# Antibody Fv designs against a Solirubrobacterales autotransporter

Target, a Solirubrobacterales autotransporter or possibly one domain of it: MATSSATATGRDRPVKEHVDLVLVKKSGMTKFEHKGRATGTVAGTVRSRITLTHSVVLKGTVTITTAAGAVRMTVDGRARSLGLRTKFTGKATIAGGTGRYAKATGVGRFTGVVNRDTWHATIDATGTYRY

Starting Fv, with heavy chain (HC) and light chain (LC) each numbered sequentially: VH: EVQLQQSGPELVQPGASVKISCKTSGYTSTDYVIHWVKQSHGKSLEWIGGIIVRTDLTSYKQSFKDKATLTVDKSSSTAYMELNSLTSEDSAVYYCATWGLRYWGQGTLVTVSA VL: DILLTQSPAILSVSPGERVSFSCRASQSVLLVLHWFQQRINGSPRLLIEYGSTLQSGIPSRFSGSGSGTDFTLTINSVESEDIADYYCQQSFSNPYTFGSGTKLEIK

In silico complex, binder last:
């Protein structure tokens, strides 16, 4: 299915996710790649690429891959504390998908906690989506 | 309570290698880093590198990249640092630390002598 | 590498005095600067994390302040058990670096 020719046609549905991420690659203190698992409404494996500016502003992409297809998201967030365990909050927006999720759209909010020693993270997100 | 117990002092010849251990207790998760720090007599502290226990991902200060090798045995909660090609400049106390640098081992004295 | 410059190298004071330890970074580390105490023959002991956060078990006479490039550790009333070397350390950027230290002595 081509994203250029289609929009989501379903009803808005609630989404609730819990994600556990471990660091795979780090470039200095600004670029991070993670892998992990998502549980909840869209369950599957996760890959992310994150840019962190001045230890405060987070931007990047996150992909959840399931047996039925993948969901790609952009994320934009901000640190709410600085410390060994740092809380981030922000927004996630569906930017595309494959299979079941090829026409998916949606938006949500997330809260995450990052260990600034290991750079592992746990994230809880809620929102709505169509597919 | 998190505790780090290091192996005992080492007296070694130049050119040899030494492997220092650091056993973690009081914590059952693998979600932590073991850092290694050098302190030469009368000098400040120098970060060598760290290893993430869960993933074995390592990072090193550039000057130690070819000197030190960090490993971990998850089953025994023991991290290791191997120092190769020892010279007198490697004589120092070596510490392990975790949870950032919050918890420290007691230090391991390495003395390199002719 | 981020250079941490500690001054003075030696502080010599009487019991009960207020003392301050200075740490200057060669570039901003935001709040990601920490203070350690090391007594003779001891391991480093974390006192202050992230500029000003006092660690559990550290006496309240210790405090930290500052951000960016200029940081201060303060003991508001020095006790004999405070005789030690004091180091600042940044974990803002790799490699982690320590200052050269300030030795606290009692007159």
């Amino acid at each position: 299915m081509a994203t250029s020719s289609a929009t989501a046609t379903g009803r808005d549905r609630p989404v609730k996710e819990h994600v556990d991420l471990v660091l795979v690659k780090k470039s200095g203190m600004t670029k991070f790649e993670h892998k992990g698992r998502a549980t909840g409404t869209v369950a599957g494996t996760v890959r992310s690429r994150i840019t962190l500016t001045h230890s405060v502003v987070l931007k990047g992409t996150v992909t959840i891959t399931t047996a039925a297809g993948a969901v790609r998201m952009t994320v934009d967030g901000r640190a709410r504390s600085l410390g060994l365990r740092t809380k981030f909050t922000g927004k996630a927006t569906i930017a595309g998908g494959t299979g079941r999720y090829a026409k998916a759209t949606g938006v949500g909010r997330f809260t995450g906690v990052v260990n600034r020693d290991t750079w592992h993270a746990t994230i809880d997100a809620t929102g709505t989506y169509r597919y | 309570e998190v505790q780090l117990q290091q192996s005992g002092p080492e007296l070694v010849q130049p050119g040899a290698s030494v492997k220092i251990s650091c056993k973690t207790s009081g914590y059952t998760s693998t979600d932590y880093v073991i850092h290694w720090v050098k302190q030469s007599h009368g000098k400040s502290l120098e970060w060598i590198g760290g290893i993430i226990v869960r993933t074995d991902l390592t990072s090193y200060k550039q000057s130690f990249k070819d000197k030190a090798t960090l490993t971990v045995d998850k089953s025994s909660s023991t991290a290791y640092m191997e120092l190769n090609s020892l010279t007198s400049e490697d004589s120092a106390v070596y510490y392990c630390a975790t949870w950032g640098l919050r918890y420290w081992g007691q230090g391991t004295l390495v003395t390199v002598s002719a | 590498d981020i250079l941490l410059t500690q001054s003075p190298a030696i502080l010599s004071v009487s019991p009960g005095e207020r003392v301050s330890f200075s740490c200057r970074a060669s570039q901003s580390v935001l709040l990601v600067l920490h203070w350690f105490q090391q007594r003779i023959n001891g391991s480093p002991r974390l006192l202050i994390e992230y500029g000003s956060t006092l660690q559990s078990g550290i006496p309240s006479r210790f405090s930290g302040s500052g951000s960016g490039t200029d940081f201060t550790l303060t003991i508001n009333s020095v006790e004999s058990e405070d005789i030690a070397d004091y180091y600042c350390q940044q974990s803002f950027s790799n490699p982690y670096t320590f200052g050269s230290g300030t030795k606290l002595e009692i007159k």

All structures and binding effects here are computed rather than measured.

## The Asp117 loop and neighbouring surfaces

Once HC V33G + HC W99F + LC N94S are made in the first trial, the predicted interaction is about as strong as in the starting design, which stays the parent. In CDR-H1, Val33 lies against the target's Asp117 and Thr118, and glycine exchanges that packing for a backbone hydrogen bond to Asp117. Phe99 in CDR-H3 also bonds to Asp117 through its backbone and rests on target Leu84, while LC Ser94 remains peripheral. HC His35 loses its packing on Asp117, so gains and losses may cancel.

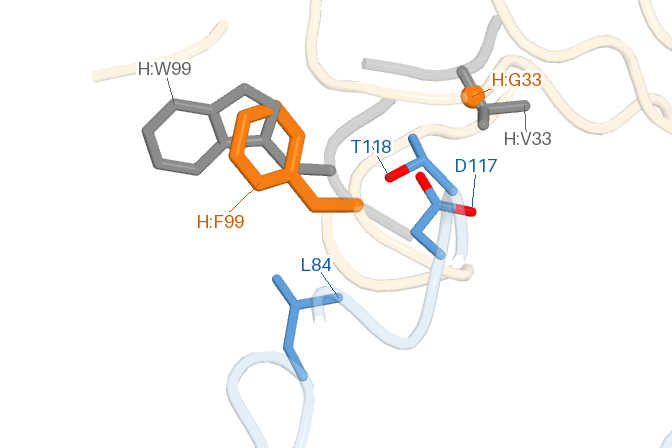
HC V33G + HC W99F beside target Leu84, Asp117 and Thr118, with old side chains gray, new ones orange and target residues blue. These views use one predicted model apiece and draw its polar contacts as dashes; some don't hold up in repeat predictions, and the text doesn't count them.

With HC R54K, predicted affinity is essentially unaltered, and the parent stands. This CDR-H2 lysine covers the target's strand residues Val22 and His120 as arginine does, but drops the salt bridge to target Asp20. That bridge seems dispensable, although a new bond from LC Tyr50 to the target's Leu84 backbone may compensate.

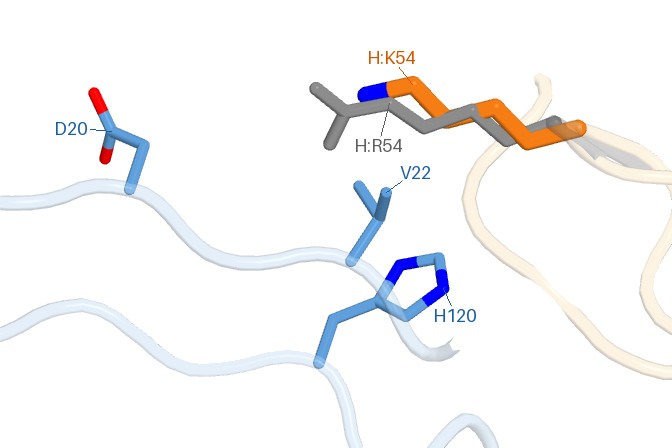
HC R54K with target Asp20, Val22 and His120.

HC V33T + LC Y50M + LC Y96F appears inconsequential for predicted binding and is not kept. Thr33 adds hydrogen bonds to target Asp117 but no longer packs on Thr118. In CDR-L2, methionine shifts the contact from the target's Gly83 and Leu84 to Leu82 and Gly83. Phe96 in CDR-L3 loses the tyrosine's faint touch on target Met29 and Asp117. The separate effects cannot be untangled.

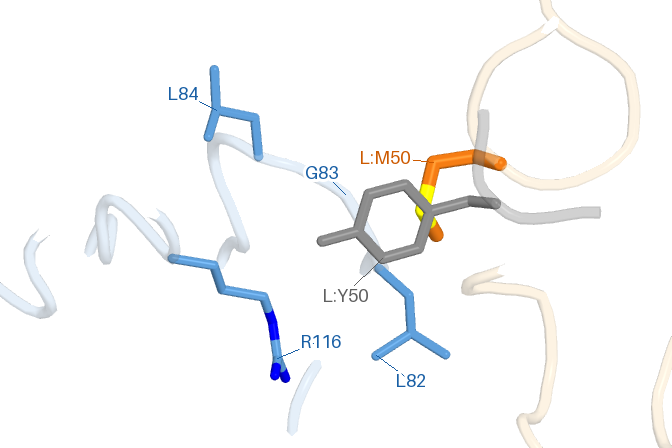
LC Y50M with target Leu82, Gly83, Leu84 and Arg116.

For HC Y32T + LC L31I + LC F92D, the computed verdict is improved binding, and this becomes the parent. In CDR-L3, Phe92 only grazes target Met29 and Ser55, whereas aspartate hydrogen-bonds to Ser55 and forms a salt bridge with Arg116. In CDR-L1, Ile31 settles against target Leu82, as does its neighbour Leu30. HC Thr32, like the tyrosine, hardly reaches target Thr118. Better charge pairing and hydrophobic fit are both plausible, but no change is tested alone.

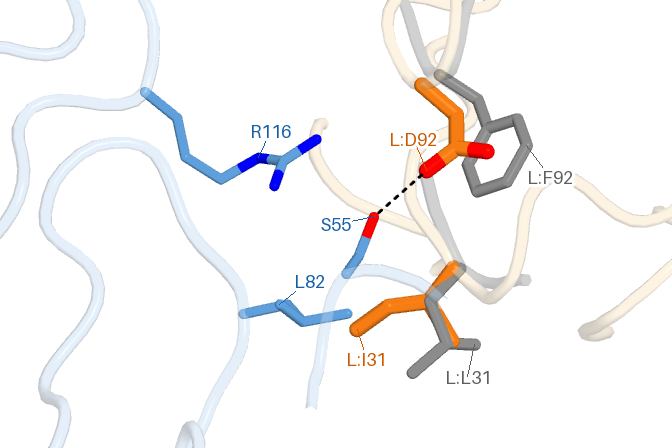
LC F92D + LC L31I with target Ser55, Leu82 and Arg116.

## The strands and loop facing CDR-H1 and CDR-H2

HC T55N leaves modelled binding level with the parent and is set aside. Thr55 now only brushes target Val22 and His120; asparagine packs on Val22 and hydrogen-bonds to the Leu23 backbone. The contacts do not explain why this brings no benefit.

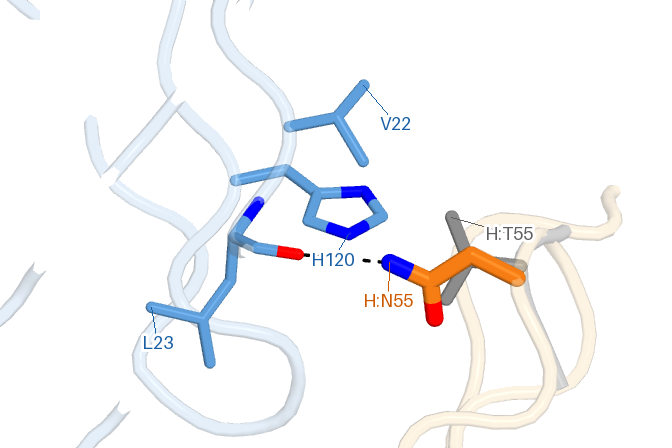
HC T55N with target Val22, Leu23 and His120.

Once HC V33F is made, the predicted interaction is severely undermined, and the change is dropped. The variant cannot be placed on the target with confidence, so its contacts are unknown. Valine already sits against target Asp117 and Thr118, and a bulky ring with no polar group probably suits that spot poorly.

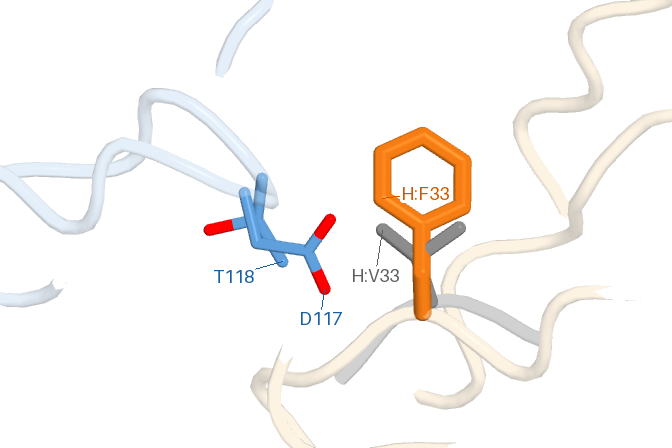
HC V33F with target Asp117 and Thr118.

With HC D31G, predicted affinity is badly compromised, so the parent stands. Asp31 in CDR-H1 hydrogen-bonds to target Thr118 and His120, leans on His120, and bonds through its backbone to Asn115. The glycine variant yields no reliable binding mode, suggesting that the carboxylate helps anchor this loop.

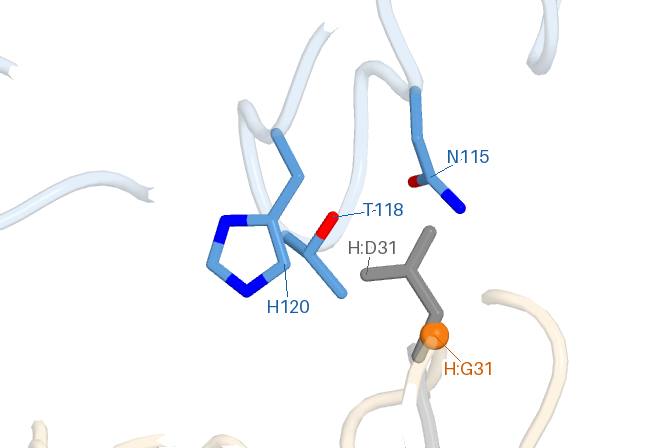
HC D31G with target Asn115, Thr118 and His120.

HC D31P appears strongly detrimental to predicted binding and is also discarded. Again the complex is uncertain. Proline restricts the backbone where glycine frees it, so their shared loss of the side-chain bonds to target Thr118 and His120 is the simplest explanation.

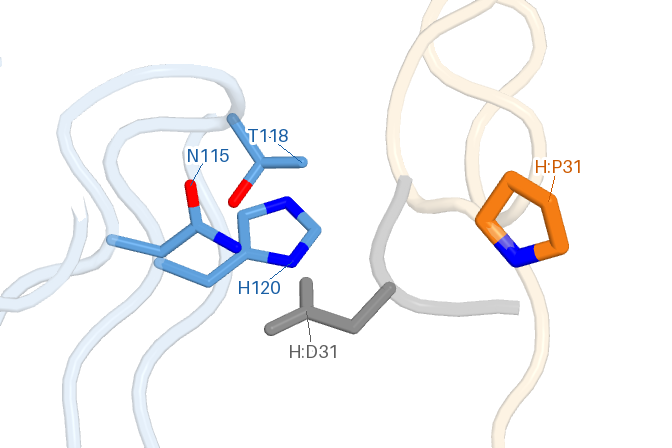
HC D31P laid onto the parent's pose, with target Asn115, Thr118 and His120.

For HC V33H, the computed verdict is steady binding, and the parent is retained. Histidine gives up valine's packing on target Thr118, but stays against Asp117 and hydrogen-bonds to its side chain and backbone. Elsewhere, HC Arg54 gains a bond to target His120 and LC Tyr50 slips off Leu82. A ring can evidently fit here, perhaps because this one is polar.

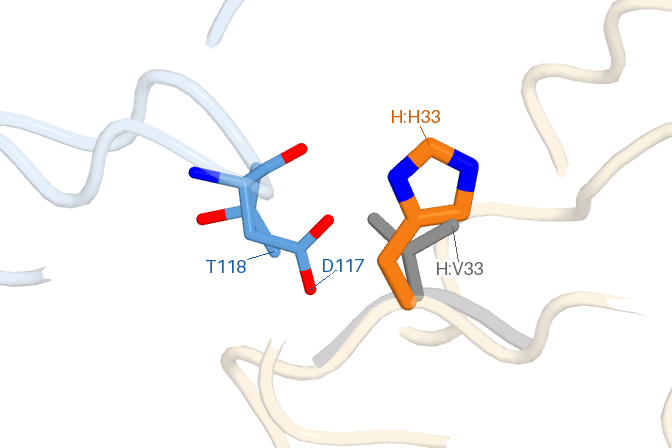
HC V33H with target Asp117 and Thr118.

HC V33S raises modelled binding above the parent's and is carried forward. Valine's packing gives way to hydrogen bonds with target Asp117, involving the backbones of both residues. HC Thr32 now bonds to Asp117 too, and HC Asp31 packs on target Asn115. A small hydroxyl side chain probably lets CDR-H1 nestle against this polar loop. Hydrogen bonding alone seems insufficient, since histidine and threonine also offer it and neither variant shows a gain, though threonine comes with other changes.

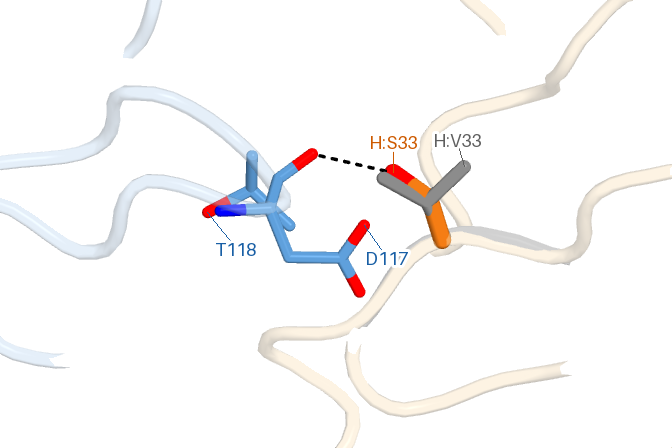
HC V33S with target Asp117 and Thr118.

## Around Arg116, Met29 and Lys26

Once LC S91A is made, the predicted interaction weakens, and the serine stays. Ser91 in CDR-L3 hydrogen-bonds through its backbone to target Arg116, which Ala91 scarcely contacts. Alanine has the same backbone groups, so the hydroxyl may act indirectly, holding the loop in position.

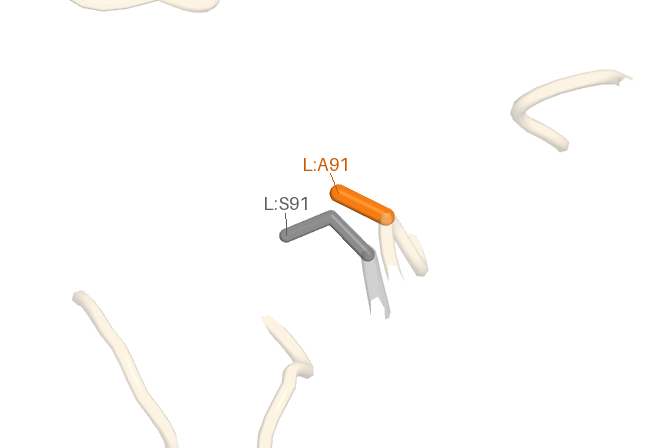
LC S91A, with no target residue close enough to be drawn.

With LC Y96G, predicted affinity falls sharply, and the change is rejected. No dependable complex emerges, although Tyr96 only skims target Met29 and Arg116. Direct contacts hardly explain this. The ring may support CDR-L3 or the junction between the chains, which would fit the earlier tolerance of phenylalanine in a combined trial.

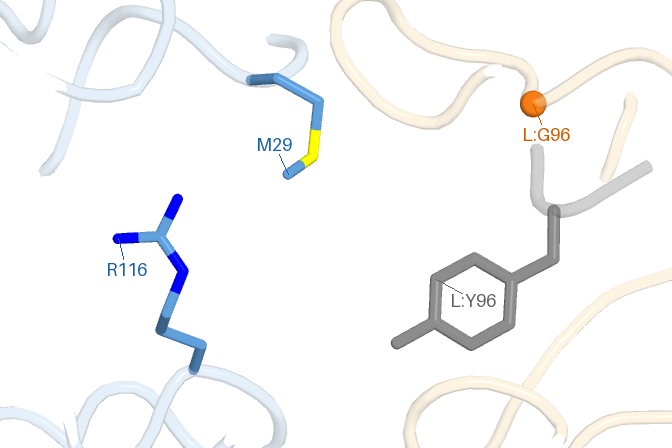
LC Y96G with target Met29 and Arg116.

LC N94E appears beneficial to predicted binding and gives the new parent. Asn94 falls just short of the target's Lys26, on a strand, and Met29, in the following loop. Glutamate, longer and negatively charged, forms a salt bridge with Lys26 and lies against Met29. HC Ser59 also picks up Lys26, and LC Tyr96 closes on Met29. Reach and charge probably both matter, as the short, neutral serine of the first trial makes neither contact firmly.

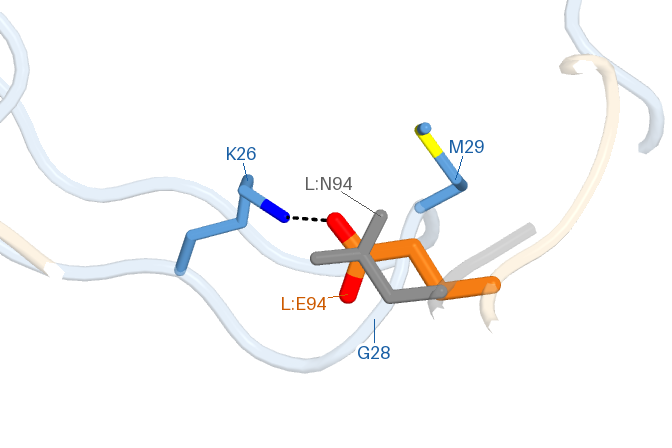
LC N94E with target Lys26, Gly28 and Met29.

For LC S93V, the computed verdict is worsened binding, so the parent stands. Serine and valine both make only glancing contact with target Met29, which leaves the loss unexplained. A branched, nonpolar side chain may disturb the shape of CDR-L3.

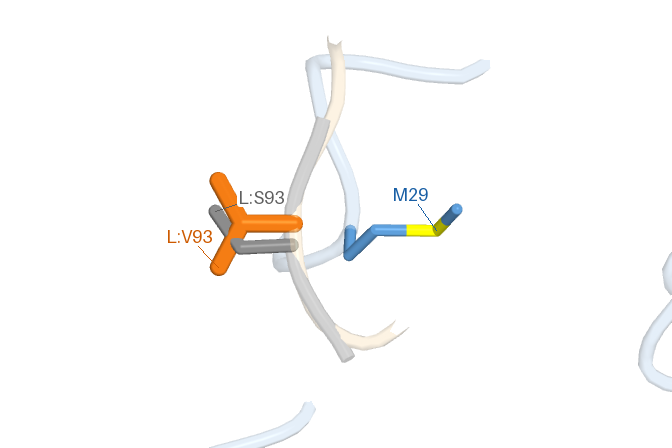
LC S93V with target Met29.

## CDR-H1 and CDR-L3 across Asn115 to His120

HC D31K + HC S33G + LC S91N puts modelled binding far below the parent's and is not kept. Lys31 loses the aspartate's network with target Asn115, Thr118 and His120, retaining only a slight touch on Thr118. Gly33 keeps its own backbone bond to target Asp117 but loses serine's bond to that residue's backbone. Asn91 preserves the bond to target Arg116, while HC Ser59 releases Lys26. Given the other trials at HC position 31, losing the aspartate is the likeliest cause, though it is not isolated here.

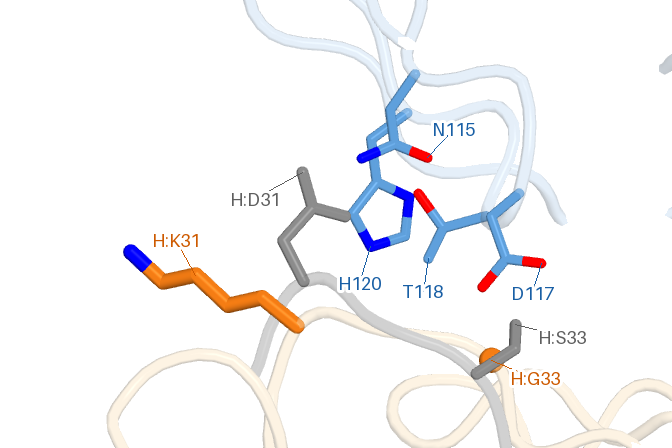
HC D31K + HC S33G with target Asn115, Asp117, Thr118 and His120.

## What this target wants

The best design carries HC Y32T + HC V33S + LC L31I + LC F92D + LC N94E. It has a confidently modelled interface and is predicted to bind far better than the starting Fv.

Final sequence: VH: EVQLQQSGPELVQPGASVKISCKTSGYTSTDTSIHWVKQSHGKSLEWIGGIIVRTDLTSYKQSFKDKATLTVDKSSSTAYMELNSLTSEDSAVYYCATWGLRYWGQGTLVTVSA VL: DILLTQSPAILSVSPGERVSFSCRASQSVLIVLHWFQQRINGSPRLLIEYGSTLQSGIPSRFSGSGSGTDFTLTINSVESEDIADYYCQQSDSEPYTFGSGTKLEIK

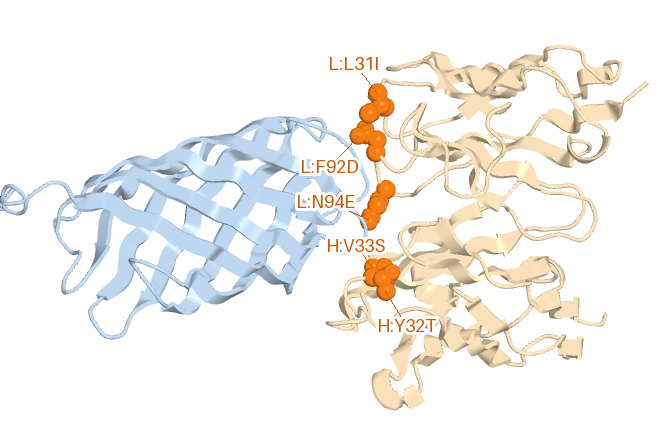
The final complex, with the target pale blue, the binder pale orange and the side chains that differ from the start as orange spheres.

The predictions favor short, polar side chains against the target's Asn115 to His120 segment. HC position 31 wants aspartate, for Asn115, Thr118 and His120. HC position 33 does best with serine, which joins HC Thr32, His35 and the Gly100 backbone around target Asp117.

In CDR-L3, they favor glutamate at 94 for target Lys26 and Met29, serine at 91 and 93, and an aromatic ring at 96. LC Asp92 bonds to target Ser55, but its salt bridge to Arg116 is absent from the final model, and its benefit is seen only in combination. Hydrophobic LC Leu30, Ile31 and Tyr50 cover the target's Leu82 loop. The changes tried at HC positions 54 and 55 make little predicted difference.

The predictions argue against replacing HC Asp31, putting phenylalanine at HC 33, trimming LC Ser91 to alanine or LC Tyr96 to glycine, and placing valine at LC 93.